A helical minibinder against a colicin immunity protein

The binder covers a patch of β-strands and flanking loops on a colicin immunity protein from Pseudomonadota, a surface where nonpolar side chains lie among charged ones. The structures and binding effects described here are all computational predictions, not measurements.

Target sequence: MKFDLQRRYESADDFFALEGSIVMKLSAGAAIEICERAAEQGLVVSRVEGGIWHFPGFEARLDCIWDGADPPVDSTAANQNNLAAADFIRAESNVHDVFVVTAPHMTGW

Starting binder sequence: SVIDEAKEIYSNIDNADEETLNIFTEILYAIYLQVVAKKSRKAAMLISEAHKVMGKDKEKLKEILKELIDELIRVLQ

Predicted starting complex, target first:
């Protein structure tokens, strides 16, 4: 693990810089930006989970789960998928304030 | 293997302090997200319950993590 498990991250750049672990807890703003930039970084958003932030953890909400495409996908399909994930987070952000984004490489490698 | 890692965590739960249990929770969450998330709503529920009691009820967290490990292994076999 290369990151702080007890932190809600506010910057998309932290997500892209910390390759590896997919349990980074994110603010809605960071999660939206990640989804919107993910395809240019070669990623497809396969799942978003959201909930309520309760330091040092978060209450994951079963009514805040979004399933996306699984790799392999081409970059056009990935971008379309990832923008739908961003729309989901935007819609959920009125109630939920933490998100975890799972974004494997769109090639599956 | 991922199954072997889950079994090793299981064997260490009863003796773990709160900080170690929180680390175990996040390791198991990573396994869930990578390979189990779309296959088990029960695993999703157990992750949610673990996070709700984290830092509040150590013995309940131990019981939830054991059940979560059983479910992760069931799905992965």
């Amino acid at each position: 693990m290369k990151f702080d498990l007890q932190r809600r991250y506010e910057s998309a750049d932290d997500f892209f810089a910390l390759e590896g672990s997919i349990v980074m807890k994110l603010s809605a703003g960071a999660a939206i930006e990640i989804c919107e930039r993910a395809a240019e970084q070669g990623l497809v958003v396969s799942r978003v989970e959201g909930g309520i932030w309760h330091f040092p953890g978060f209450e994951a909400r079963l009514d805040c789960i979004w399933d996306g495409a699984d790799p392999p996908v081409d970059s056009t399909a990935a971008n379309q998928n990832n923008l739908a994930a961003a729309d989901f987070i935007r819609a959920e952000s009125n109630v939920h304030d933490v998100f975890v984004v799972t974004a494997p490489h769109m090639t599956g490698w | 293997s991922v199954i072997d890692e889950a079994k090793e965590i299981y064997s260490n739960i009863d003796n773990a302090d709160e900080e170690t249990l929180n680390i175990f929770t996040e390791i198991l969450y990573a396994i869930y997200l990578q390979v189990v998330a779309k296959k088990s709503r029960k695993a999703a529920m157990l992750i949610s319950e673990a996070h709700k009691v984290m830092g509040k009820d150590k013995e309940k967290l131990k019981e939830i993590l054991k059940e979560l490990i059983d479910e992760l292994i069931r799905v992965l076999q």

The 77-residue binder uses its second and third helices. From helix 2, Y29 and L33 cover the target's V23, Y29 and Y32 hydrogen-bond to its E49, and E26 and K38 form salt bridges with its K25 and D70. Helix 3 runs along target residues F58 to A60. Each mutant is built on and compared with the template, the best design so far.

A30S/M54R is predicted to bind far better and becomes the template. In the loop after helix 3, methionine only grazed the target's G57, whereas arginine lies against P56 and hydrogen-bonds to the F58 backbone. Binder S30 settles against target V23. The new hydrogen bond is a plausible source of the gain, but neither swap is tested alone.

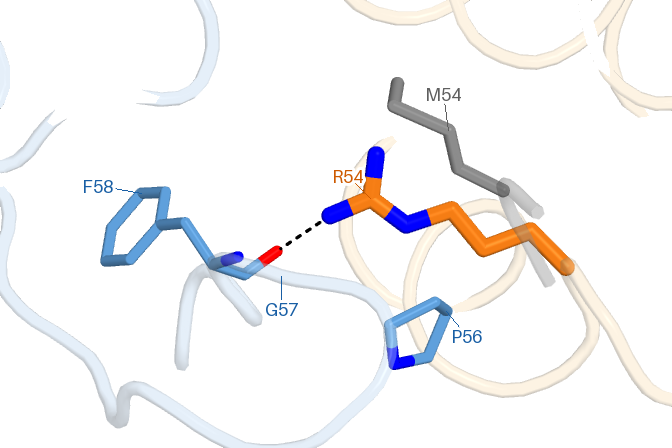
M54R beside target P56, G57 and F58, with the old side chain gray, the new one orange and target residues blue. Each close-up shows one of several predicted models, with close polar atoms joined by dashes; the description keeps to bonds found in a majority of the models.

L33G is predicted to bind far worse. The leucine contacts the target's V23, E49 and V100, and with glycine the binder cannot be placed reliably. Removing the side chain probably empties a central nonpolar contact and may also loosen helix 2.

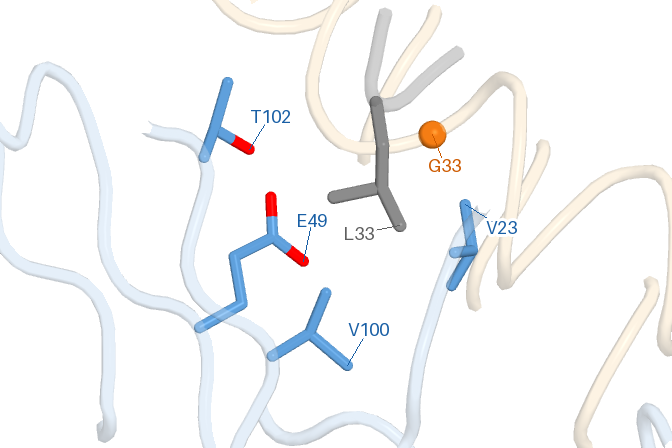
L33G overlaid on the template's pose, near target V23, E49, V100 and T102.

With Y29H, predicted binding is again far worse. Histidine keeps contact with the target's F58 but loses K25, A60 and the hydrogen bond to E49. The shorter ring apparently cannot span the distance that tyrosine bridges with its hydroxyl.

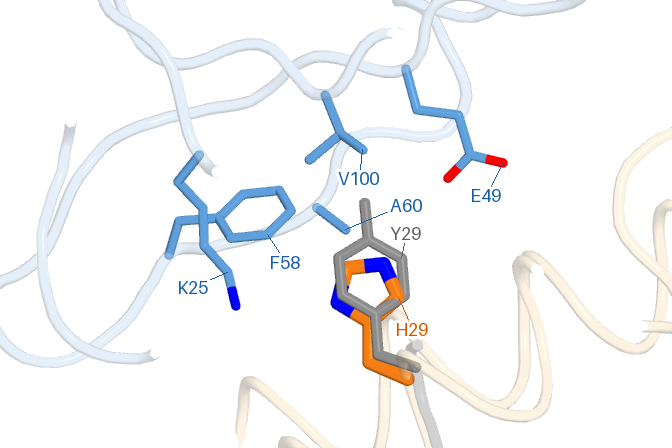
Y29H among target K25, E49, F58, A60 and V100.

K38R/K52R preserves both charges, yet is predicted to bind far worse. R38 keeps the lysine's hydrogen bonds to the target's S46 and G68 backbones and adds a salt bridge to D67, but no longer fits closely against R47 and D70. R52 scarcely reaches target E59, where lysine rested. Shape may matter here as well as charge.

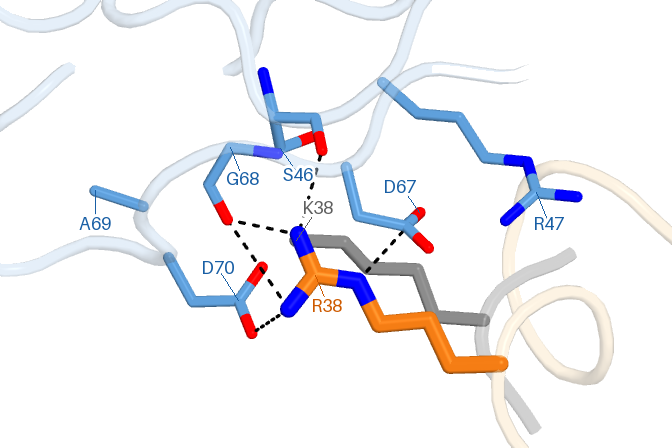
K38R with target S46, R47 and D67 to D70.

For A44V/R54I, the prediction is far worse binding. Binder V44 gains contact with the target's L62, but I54 gives up both P56 and the hydrogen bond to F58, which its hydrocarbon side chain cannot donate. That loss is a likely cause, though the valine may contribute.

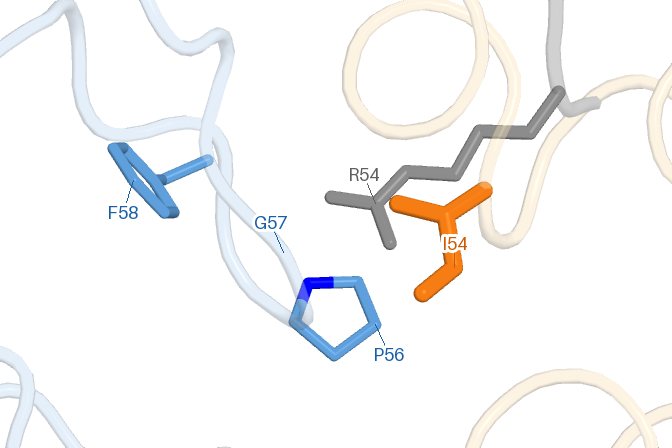
R54I beside target P56, G57 and F58.

E26M/L33Q/A37Q is expected to bind far worse and yields no dependable model of the complex. It removes the salt bridge to the target's K25, puts a polar amide where leucine met V23 and V100, and enlarges the alanine lying against R47. Any of these could be responsible.

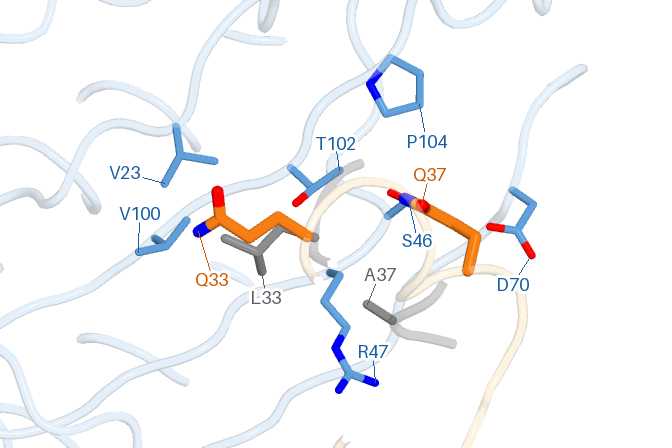
L33Q and A37Q overlaid on the template's pose, near target V23, S46, R47, D70, V100, T102 and P104.

A37P/R54L is also predicted to bind far worse, with its placement uncertain. The backbone of binder A37 hydrogen-bonds to the target's R47, and proline probably distorts the helix there. Leucine, meanwhile, cannot reproduce the arginine's polar link to target F58.

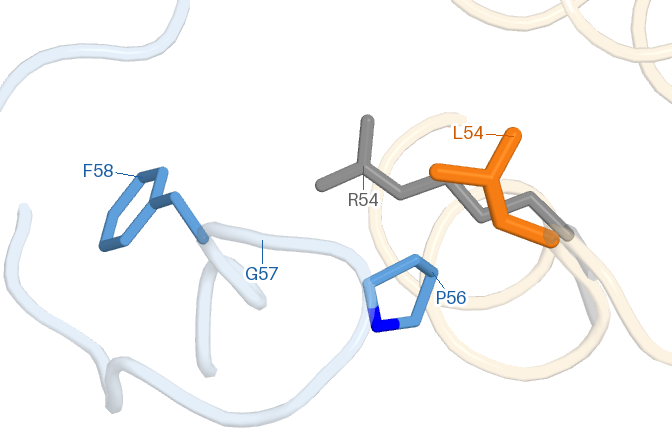
R54L overlaid on the template's pose, beside target P56, G57 and F58.

N22F is predicted to bind better and joins the template. The asparagine had no consistent partner, while the phenylalanine reaches the target's Q6 and P56. Covering this additional loop surface seems to outweigh the contacts lost by binder L33 and H51.

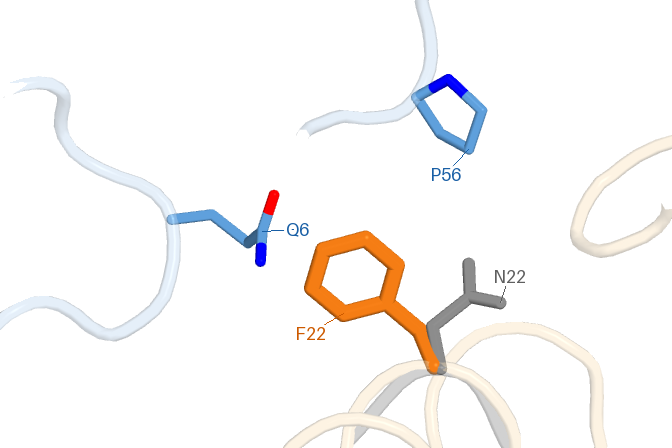
N22F with target Q6 and P56.

L33N/Q34E gives far worse predicted binding and no reliable docked structure. Both original binder residues touched the target's I22, and the leucine also met E49. An amide and a carboxylate are probably costly to bury against this partly nonpolar surface.

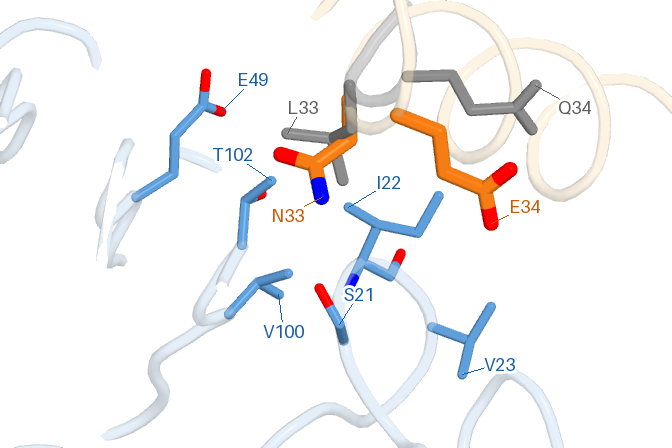
L33N and Q34E overlaid on the template's pose, near target S21, I22, V23, E49, V100 and T102.

M45F is predicted to bind worse. Either side chain rests on the target's L62, so the ring finds no new partner, and binder A37 loses its backbone hydrogen bond to target R47. The rigid ring may shift the helices where flexible methionine adapts.

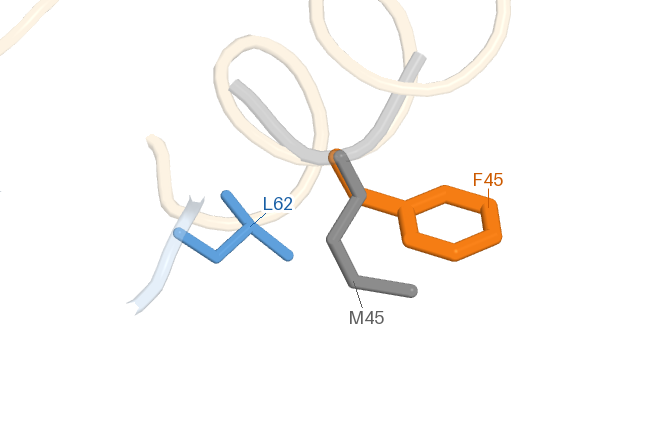
M45F next to target L62.

S48T adds only a methyl group, but its modelled binding is far worse. Serine hydrogen-bonds to the target's A60 backbone, whereas threonine leans on L62 instead. Binder A37 and H51 lose hydrogen bonds too, suggesting that the branch disturbs a close fit.

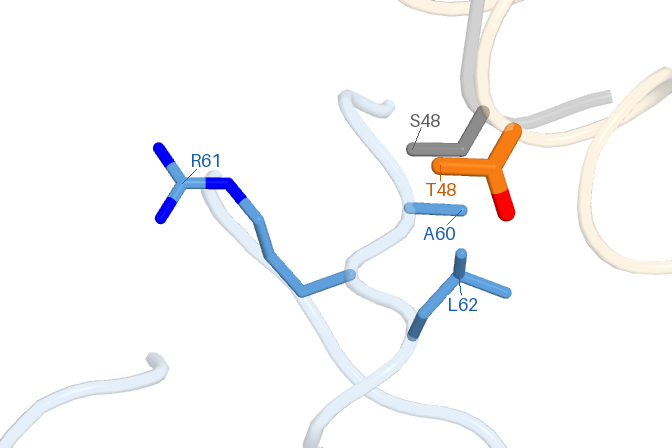
S48T beside target A60, R61 and L62.

F22L/L33I/Q34N is predicted to bind better, and all three swaps enter the template. Binder L22 keeps the target's P56 and trades Q6 for nonpolar L5. I33 retains target E49 and moves from I22 to V23, while the shorter N34 leaves I22 and only brushes V23. Binder Y29 also gains target V100. A better nonpolar fit is plausible, though no single swap can be credited.

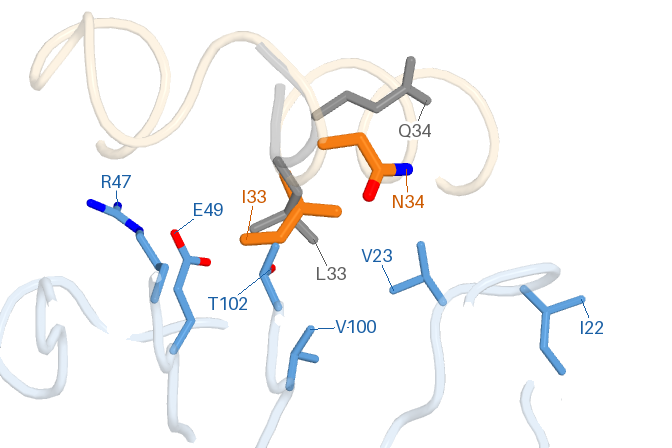
L33I and Q34N among target I22, V23, R47, E49, V100 and T102.

For L22E/S30E/R54K, predicted binding is far worse and the orientation unresolved. Carboxylates replace a leucine touching the target's L5 and P56 and a serine close to V23, probably unfavorable settings for charge. The lysine may also fall short of the target backbone that arginine reached.

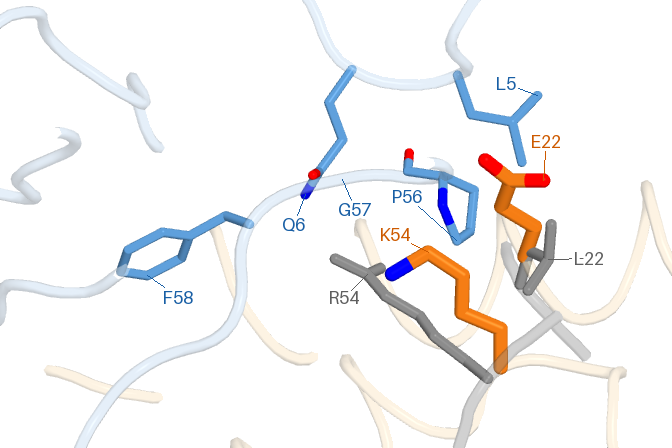
R54K and L22E overlaid on the template's pose, near target L5, Q6, P56, G57 and F58.

L22F/S30E/R41Y is expected to bind far worse, again without a trustworthy complex. Phenylalanine was accepted at binder position 22 earlier, so suspicion falls more on the glutamate near target V23, shared with the previous mutant, or on replacing the arginine that lay against target L62.

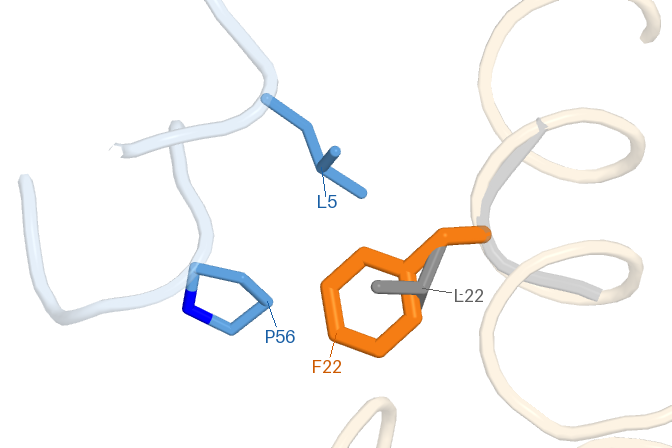
L22F overlaid on the template's pose, beside target L5 and P56.

E26D/I33V/K56V is predicted to bind far worse and finds no well-defined position. Aspartate may be too short for the glutamate's bonds to the target's Q6 and K25, and valine may underfill the space by V23 and E49. Binder K56 only skimmed target H54 and F55, so its contacts explain little.

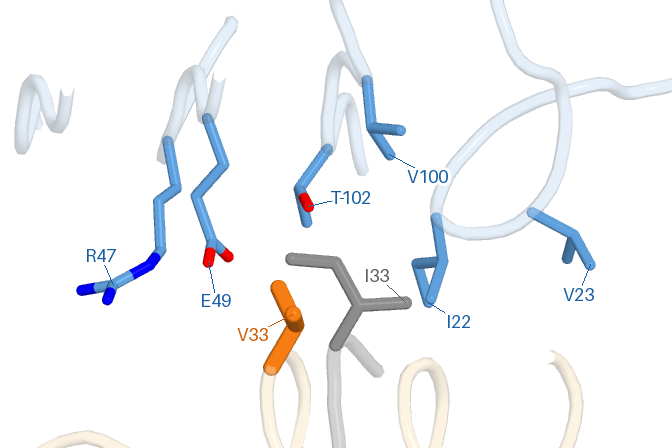
I33V among target I22, V23, R47, E49, V100 and T102.

Y29E/H51R leads to far worse predicted binding, with the docking in doubt. Glutamate replaces the ring against the target's V23 and V100 and probably repels E49, the tyrosine's former partner. Arginine is unlikely to match the compact histidine's hydrogen bonds to the target's F58 and A60 backbones.

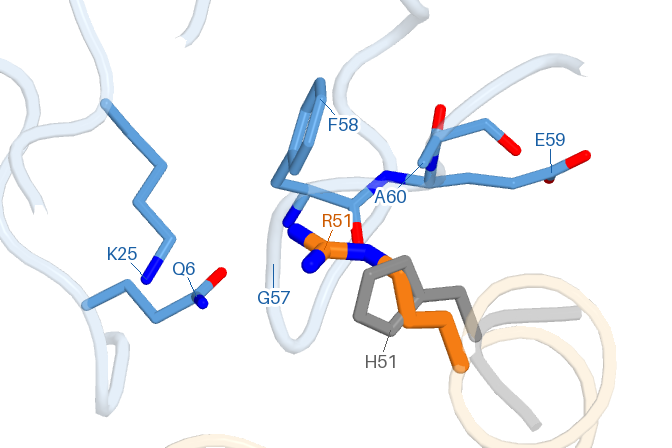
H51R overlaid on the template's pose, near target Q6, K25 and G57 to A60.

The best design overall carries N22L/A30S/L33I/Q34N/M54R. It is predicted to bind far better than the starting binder, and its interface is modelled with confidence.

Final binder sequence: SVIDEAKEIYSNIDNADEETLLIFTEILYSIYINVVAKKSRKAAMLISEAHKVRGKDKEKLKEILKELIDELIRVLQ

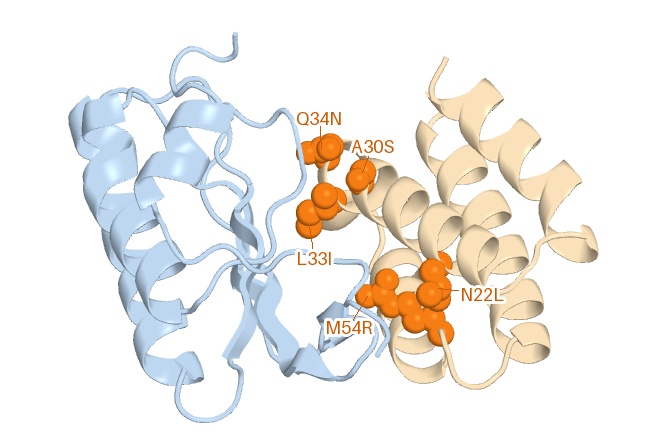
The final complex, target pale blue and binder pale orange, with side chains that differ from the start as orange spheres.

On helix 2, the predictions favor a nonpolar core over the target's V23, E49 and V100: leucine or isoleucine at binder position 33, and tyrosine at 29, whose hydroxyl can reach E49. Leucine or phenylalanine at binder position 22 extends this cover to target P56. Around the core, the best design keeps E26 for target Q6 and K25, Y32 and a small A37 for target R47, and K38 for target D70 and the nearby backbone.

On helix 3 and the following loop, the favored side chains hydrogen-bond to the target's backbone at F58 and A60: serine at 48, histidine at 51 and arginine at 54. Methionine at 45 is preferred to phenylalanine against target L62. The predictions argue against glycine at binder position 33, histidine at 29 and threonine at 48. Less certainly, since these swaps come only in combinations, they also discourage polar residues at 33, glutamate at 30, proline at 37 and the loss of arginine at 54.